Biochemist: The target is an EthD domain-containing protein: MIKVTVFYENEEGKSFDFDYYCNTHMPMVQERLTTFGMRYYNVEKGISDADPSAPPIYTAIGYLFFNDVDGVHEGFKTHGRELVGDVPNFTDISPKFLISELIA

The starting design is an antibody Fv: VH: QITLKESGPTLVKPTQTLTLTCTFSGFSLSTIDTAVSWIRQPPGKALEWLASIFSKDRKTNNPSLKSRLTVTKDTSKNQVVLTMTNMDPVDTATYYCARRVQINGVTVGFDIWGQGTLVTVSS VL: DIQMTQSPSSLSTSVGDRVTITCRASQDVYELVAWYQQKPGKAPKLLIYAADELLSGVASRFSGSGSGTDFTFTISSLQPEDVATYFCQQGWIAPFTFGQGTKLEIK

The two are predicted to dock like this:
Amino acid sequence: MIKVTVFYENEEGKSFDFDYYCNTHMPMVQERLTTFGMRYYNVEKGISDADPSAPPIYTAIGYLFFNDVDGVHEGFKTHGRELVGDVPNFTDISPKFLISELIA
Amino acid sequence: QITLKESGPTLVKPTQTLTLTCTFSGFSLSTIDTAVSWIRQPPGKALEWLASIFSKDRKTNNPSLKSRLTVTKDTSKNQVVLTMTNMDPVDTATYYCARRVQINGVTVGFDIWGQGTLVTVSS
Amino acid sequence: DIQMTQSPSSLSTSVGDRVTITCRASQDVYELVAWYQQKPGKAPKLLIYAADELLSGVASRFSGSGSGTDFTFTISSLQPEDVATYFCQQGWIAPFTFGQGTKLEIK
Repeated sequence: MIKVTVFYENEEGKSFDFDYYCNTHMPMVQERLTTFGMRYYNVEKGISDADPSAPPIYTAIGYLFFNDVDGVHEGFKTHGRELVGDVPNFTDISPKFLISELIA
Repeated sequence: QITLKESGPTLVKPTQTLTLTCTFSGFSLSTIDTAVSWIRQPPGKALEWLASIFSKDRKTNNPSLKSRLTVTKDTSKNQVVLTMTNMDPVDTATYYCARRVQINGVTVGFDIWGQGTLVTVSS
Repeated sequence: DIQMTQSPSSLSTSVGDRVTITCRASQDVYELVAWYQQKPGKAPKLLIYAADELLSGVASRFSGSGSGTDFTFTISSLQPEDVATYFCQQGWIAPFTFGQGTKLEIK
């Protein structure tokens, strides 16, 4: 199982539209990438740091779960313009990406 | 058929607050992929994006000006309002409002612009 | 902030010539690059979006290309009405930044 993690760091003065992300963006990502082996996705909203009185390090994290890494590359090669091009509609945070293998 | 028009004062004294209104027609700010933005251009200089406001009240401000800028909307009047505090002669520019939309699922730049209004800041 | 470095700053060429203007982003902008034409005393006019998509109603002599950080705007055959200043702009992450412009003249 391959996981694509999309980090949105908690930056002062930046915004994130959770309703758009959960109800428009991520469903579109799933619809476009299912034929490339994307199985499902998760979304997390940051609550706090390990210190519960401190703000979260990340405002949001998105997870995409794929059968293999080739599906990730081919899916984003085919649909990346549309999927990445939608990011400014819900945030002005510059996302960070990690492609990883589940080993446990 | 789609239009935007800027209105407000053309002369402002240093330290005063500028209020500009963008009145638009032929589209609605109720669609989830549409924003109205403010952009300025000092004489002979590059364009500078100031702020955007989206249908769901998400707002983004240029961080270099964020303490001075407020953007609000009145969807019943098809208006977006920019307020900019503590005006200085360096803020002299033509101020535009513009629409930002998706085309074929891709977010584009600013596809329709107002004619602009020159705001001069001098004592 | 993402810097958009545009070159040349000015260009003088003849009617019918091919015109090329380049724009470099300081980081990846995922092809969210637009090109604008601005004539004196007028608002900018959008010509190209998403690096290479021609806006409906724009003349086919205008085109764009590029990926990553390097983008090119081309006029295949310069016409007299194309005398203007041209700007690139990244639409990836706010603040949405513009190039300094290229002033295009006919010699």

How does it sit on the target?

Structural biologist: All the structures and outcomes here are computed, and none has been measured. Numbering runs sequentially along each chain, and antibody residues carry VH or VL.

VL E31, VL D52 and VL E53 form salt bridges with target R81. VL Y30, VL L32 and VL W92 cover the target's helical stretch from V84 to P88. VH Q102 hydrogen-bonds to target D86, VH R58 to target S15 and the backbone of P88 and N89, and VH I32 rests against target Y20 and T24.

Biochemist: Would the VL L32F variant bind more weakly than the start, or more strongly?

Structural biologist: Probably neither; they are predicted to be roughly equal. In CDR-L1, leucine touches target G85 and P88, while phenylalanine keeps G85 and trades P88 for R81 and V84. The start remains the working design.

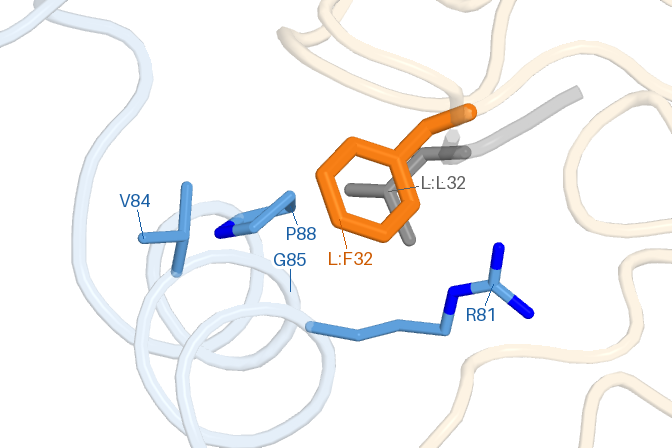
VL L32F beside target R81, V84, G85 and P88, with the old side chain gray, the new one orange and target residues blue. Throughout, dashed lines are the polar contacts of just the one model drawn; the description keeps to bonds found in a majority of the models.

Biochemist: Does VL L32I hold the target more tightly?

Structural biologist: Seemingly not; its predicted grip loosens. No reliable pose emerges, so I can only suggest that isoleucine, branching close to the backbone, fits less well against target G85 and P88.

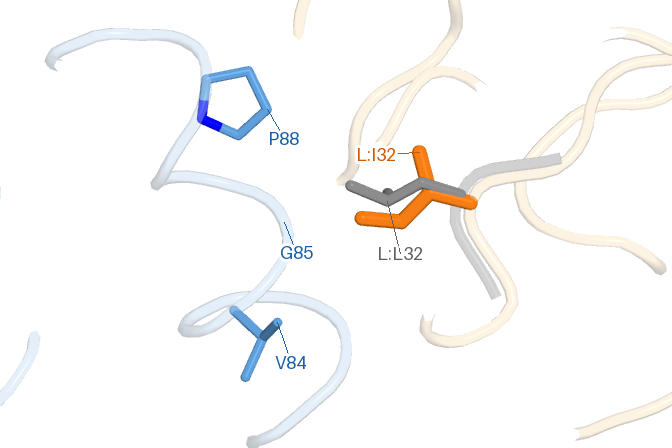
VL L32I with target V84, G85 and P88.

Biochemist: What does VL Y30L do to affinity?

Structural biologist: Reduces it sharply, in the prediction. The CDR-L1 tyrosine lies against target V84. The leucine variant cannot be placed with confidence, but may miss the ring's broad surface.

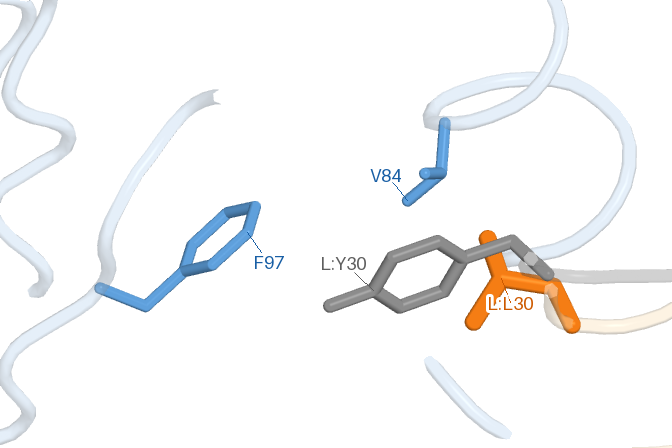
VL Y30L with target V84 and F97.

Biochemist: Would VH Q102K bind more weakly or more strongly?

Structural biologist: More strongly, the prediction says. In CDR-H3, glutamine's hydrogen bond to target D86 and contact with N89 give way to a salt bridge with D86. A positive charge probably suits that carboxylate better. This becomes the working design.

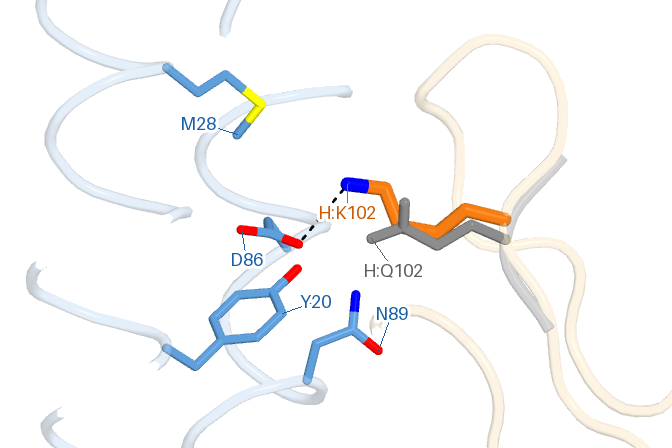
VH Q102K with target Y20, M28, D86 and N89.

Biochemist: Does VL Y30S hold on more tightly than that?

Structural biologist: Seemingly not; its modelled grip is far looser. There is no trustworthy pose, but serine's hydroxyl apparently cannot replace a ring against target V84.

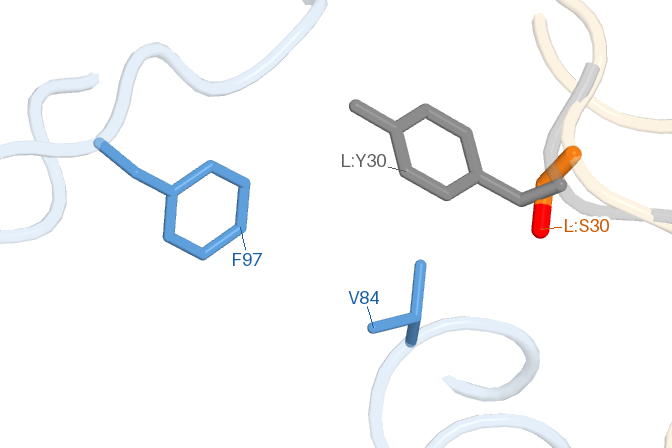
VL Y30S with target V84 and F97.

Biochemist: What does VH G105N + VL A50F do to affinity?

Structural biologist: It is predicted to reduce it. In CDR-H3, asparagine hydrogen-bonds to target E82, which glycine only grazes. In CDR-L2, phenylalanine extends alanine's contact with target R81 to G85. VH K102 also gains a hydrogen bond to target Y20. These gains don't explain the decline, and neither edit can be singled out.

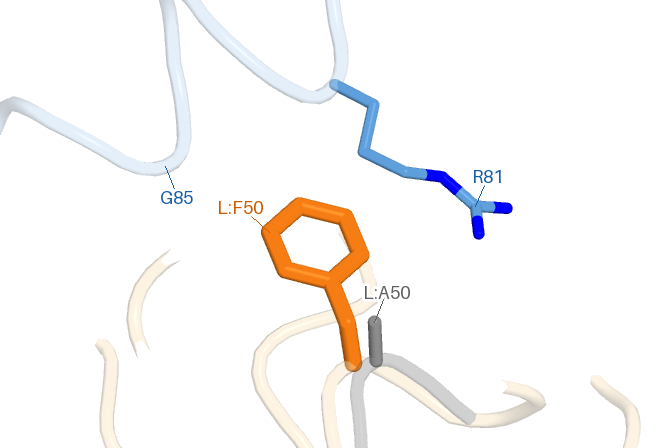
VL A50F with target R81 and G85.

Biochemist: Would VL Y30A + VL E31W bind more weakly or more strongly?

Structural biologist: Far more weakly, by prediction, and without a dependable pose. The pair removes both the ring against target V84 and a salt bridge to R81. The other VL Y30 variants suggest that losing the ring could be enough.

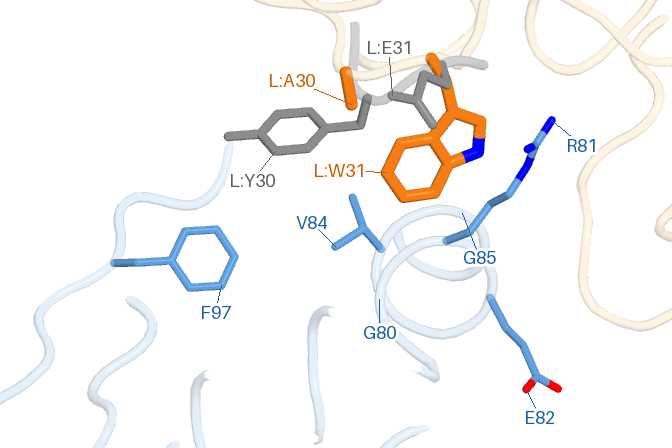
VL Y30A + VL E31W with target R81, V84, F97 and their neighbours.

Biochemist: Does VL W92F hold on more tightly?

Structural biologist: Seemingly yes, as modelled. In CDR-L3, tryptophan touches target V84, V87, P88 and P95, while phenylalanine keeps only V84 and P95. VL L32 shifts from target P88 to R81 and V84, and VH K56 gains a salt bridge with target D17. The smaller ring may let the antibody settle better. The edit joins VH Q102K in the working design.

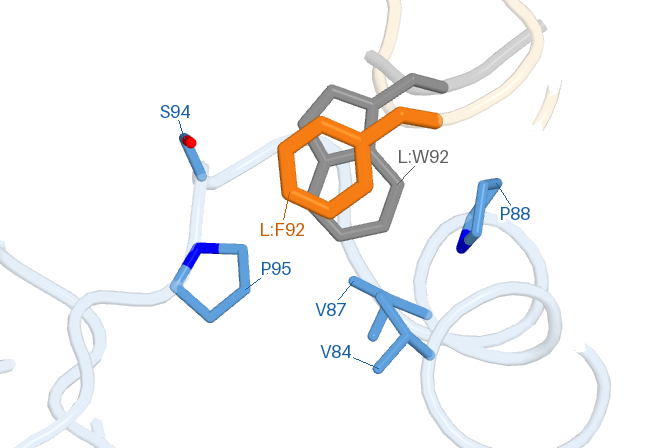
VL W92F with target V84, V87, P88, S94 and P95.

Biochemist: What does VH K56S + VL L32F do to affinity?

Structural biologist: Leaves predicted affinity about the same. In CDR-H2, serine replaces salt bridges to target D17 and D19 with a hydrogen bond to D17. Phenylalanine meets target R81, V84 and G85, as leucine does. The edits could be neutral or could offset each other, and neither is kept.

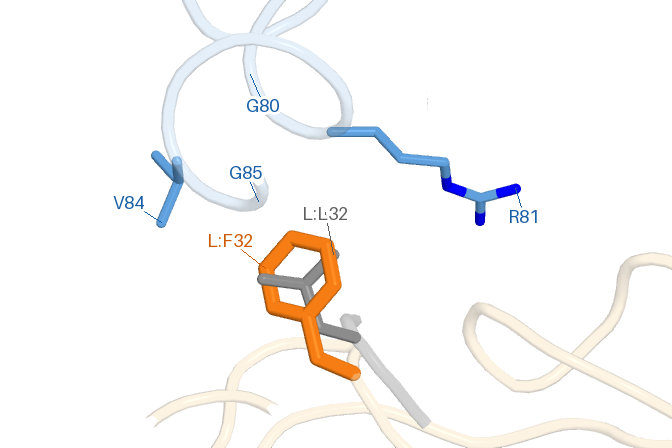
VL L32F with target G80, R81, V84 and G85.

Biochemist: Would VH I32Y bind more weakly or more strongly?

Structural biologist: Weaker binding is expected. This CDR-H1 isoleucine spans target Y20 and T24, whereas tyrosine meets only Y20. A compact aliphatic side chain may fit that helix face better.

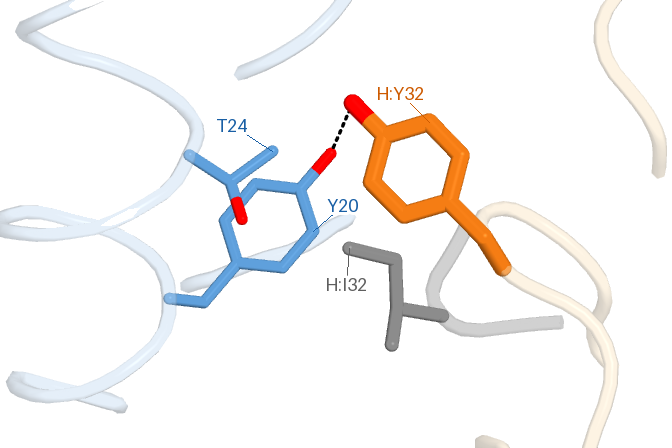
VH I32Y with target Y20 and T24.

Biochemist: Does VL E31D tighten the hold?

Structural biologist: Seemingly not; the computed grip loosens, although the salt bridge to target R81 survives. Among other shifts, VL L32 loses target R81 and VH K56 loses its bridge to target D17. The shorter acid may need a less favorable seating to reach its partner.

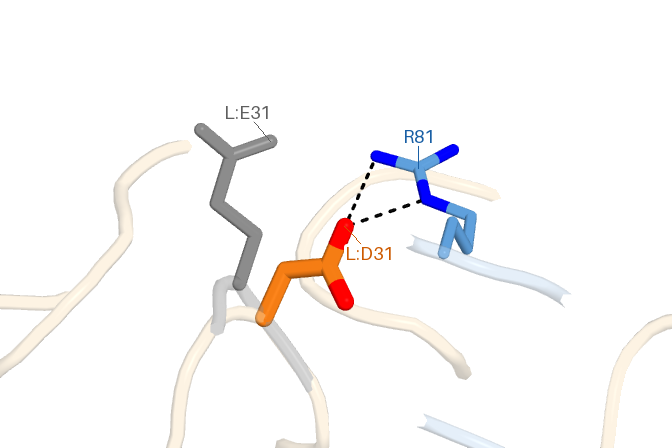
VL E31D with target R81.

Biochemist: What does VL F96G do to affinity?

Structural biologist: Reduces it greatly, as modelled. The CDR-L3 ring lies against target P88, and glycine makes no lasting contact. VH F54 also loses target N89, and VL A50 its backbone hydrogen bond to target R81. Aromatic rings pair well with proline, and this one may also brace the surrounding loops.

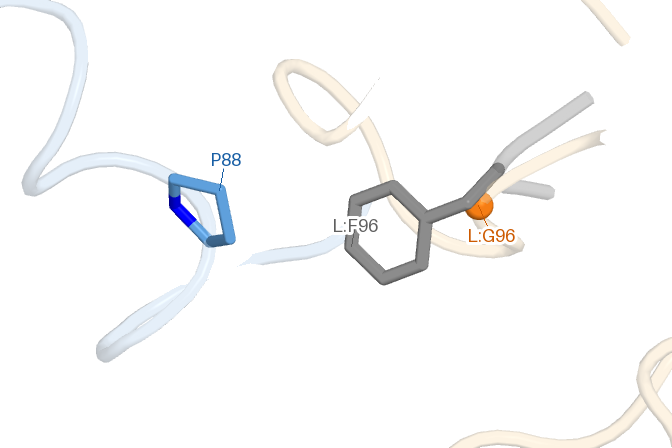
VL F96G with target P88.

Biochemist: Would VL A94Y bind more weakly or more strongly?

Structural biologist: Probably neither; the predictions are roughly equal. The CDR-L3 alanine just brushes target D92, while tyrosine contacts D92 and P88 and hydrogen-bonds to the P88 backbone. However, VH K56 loses its bridge to target D17 and VH R58 loses target S15, perhaps cancelling the gain. Alanine stays.

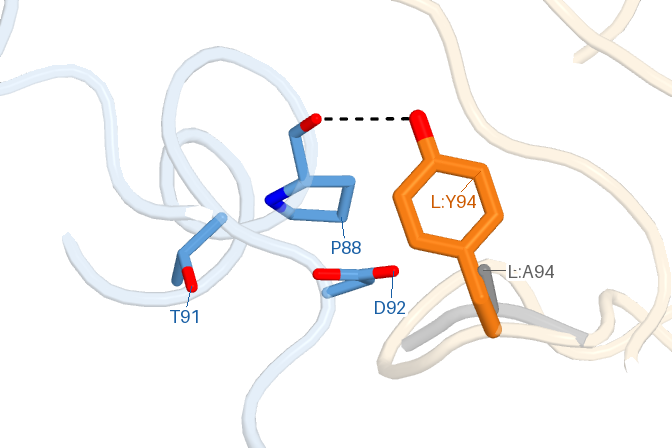
VL A94Y with target P88, T91 and D92.

Biochemist: Does VL A50E + VL F92V hold on more tightly?

Structural biologist: Seemingly not; the predicted grip loosens. Glutamate swaps alanine's backbone hydrogen bond to target R81 for a salt bridge. Valine loses target P95 and only skims V84 and P88. Lost packing may outweigh the new charge pair, though the edits aren't separated.

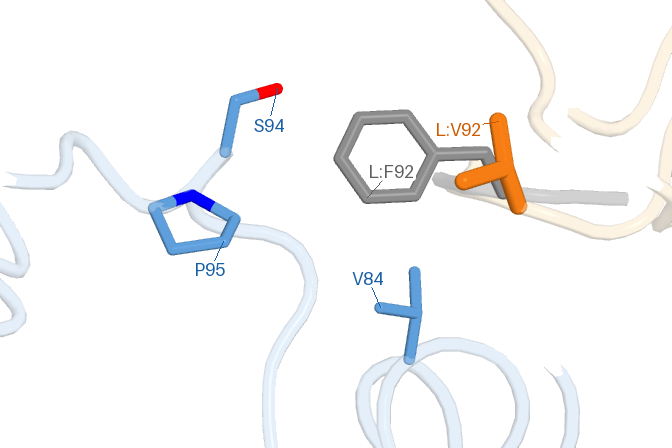
VL F92V with target V84, S94 and P95.

Biochemist: What does VL E31T do to affinity?

Structural biologist: Reduces it, by prediction. Short, neutral threonine loses the salt bridge and scarcely reaches target R81. VH K56 also loses its bridges to target D17 and D19, which may contribute.

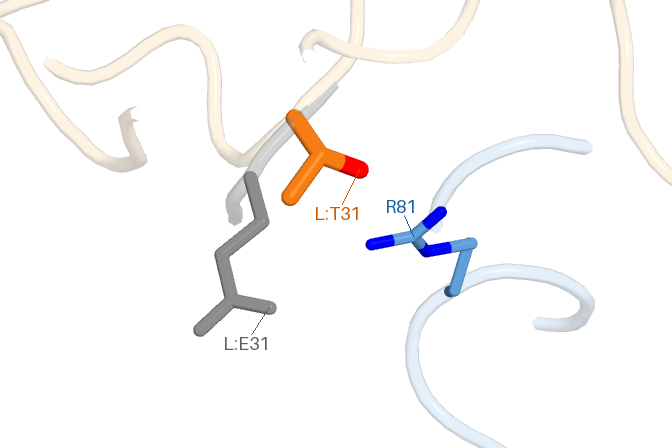
VL E31T with target R81.

Biochemist: Would VL E31L bind more weakly or more strongly?

Structural biologist: Far more weakly, as computed. Leucine still touches target R81 but offers no polar partner for its charged tip, a plausible cost. VH F54 and VH T60 also lose target N89 and D92, respectively.

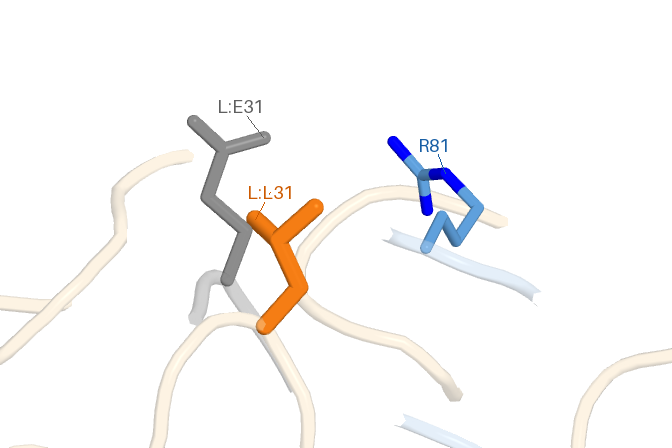
VL E31L with target R81.

Biochemist: Does VH G105K + VL E31Q hold on more tightly?

Structural biologist: Seemingly yes, in the prediction. Lysine lies against target E82, which glycine hardly reaches, though it also nears the like charge of target R32. Glutamine gives up the salt bridge to target R81 but keeps the contact, perhaps because it retains glutamate's length and is still polar. Neither edit can take the credit alone, and both enter the working design.

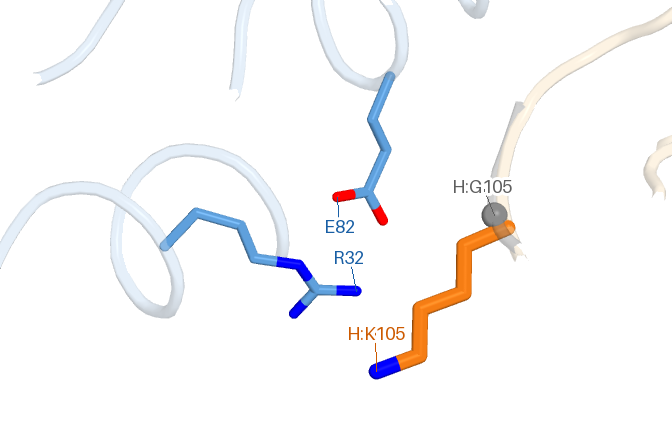
VH G105K with target R32 and E82.

Biochemist: What does VL L32F do to affinity in this setting?

Structural biologist: Reduces it sharply, as predicted. Both side chains touch target R81, V84 and G85, but VH I32 now loses target T24, and VH R58 loses target T91 and its hydrogen bond to S15. Since the earlier variants tolerate this edit, the cost of its bulk probably depends on the surrounding residues.

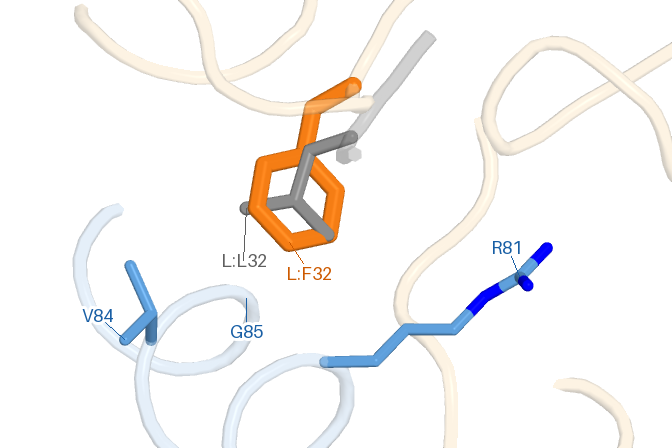
VL L32F with target R81, V84 and G85.

Biochemist: Which design comes out best overall?

Structural biologist: The one carrying VH Q102K + VH G105K + VL E31Q + VL W92F, predicted to bind far better than the start, with a confidently modelled interface: VH: QITLKESGPTLVKPTQTLTLTCTFSGFSLSTIDTAVSWIRQPPGKALEWLASIFSKDRKTNNPSLKSRLTVTKDTSKNQVVLTMTNMDPVDTATYYCARRVKINKVTVGFDIWGQGTLVTVSS VL: DIQMTQSPSSLSTSVGDRVTITCRASQDVYQLVAWYQQKPGKAPKLLIYAADELLSGVASRFSGSGSGTDFTFTISSLQPEDVATYFCQQGFIAPFTFGQGTKLEIK

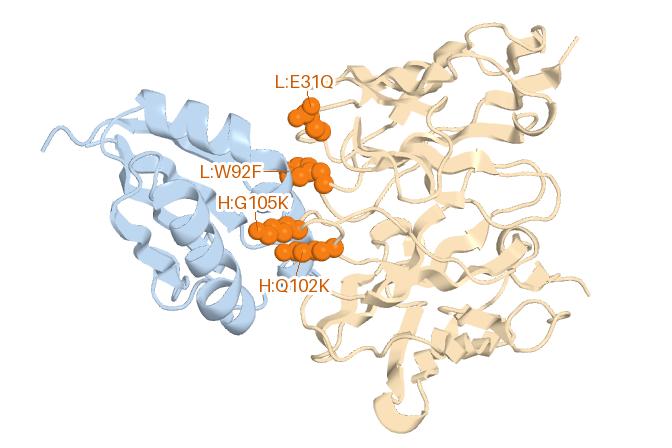
The whole final complex, with the target pale blue, the binder pale orange and side chains that differ from the start as orange spheres.

Biochemist: So what does this target want from a binder?

Structural biologist: The predictions favor aromatic rings on its nonpolar patch: VL Y30 against target V84 and F97, VL F96 against target P88, and VL F92, in preference to tryptophan, against target V84 and P95. Aliphatic side chains are the safer choice at VL L32 and VH I32.

Around that patch, they favor a positive charge at VH K102 for target D86, and a long polar side chain at VL 31 beside target R81, either glutamate or, together with VH K105, glutamine. VL D52 and VL E53 bridge to target R81, and VH R58 hydrogen-bonds to the target's backbone, although no variant tests those three.

They argue against removing the rings at VL 30 and VL 96, putting short or greasy residues at VL 31, using isoleucine at VL 32, and adding bulk at position 32 of either chain. Extra contacts alone don't ensure better predicted binding, so judge each edit across the whole interface and in the design that will carry it.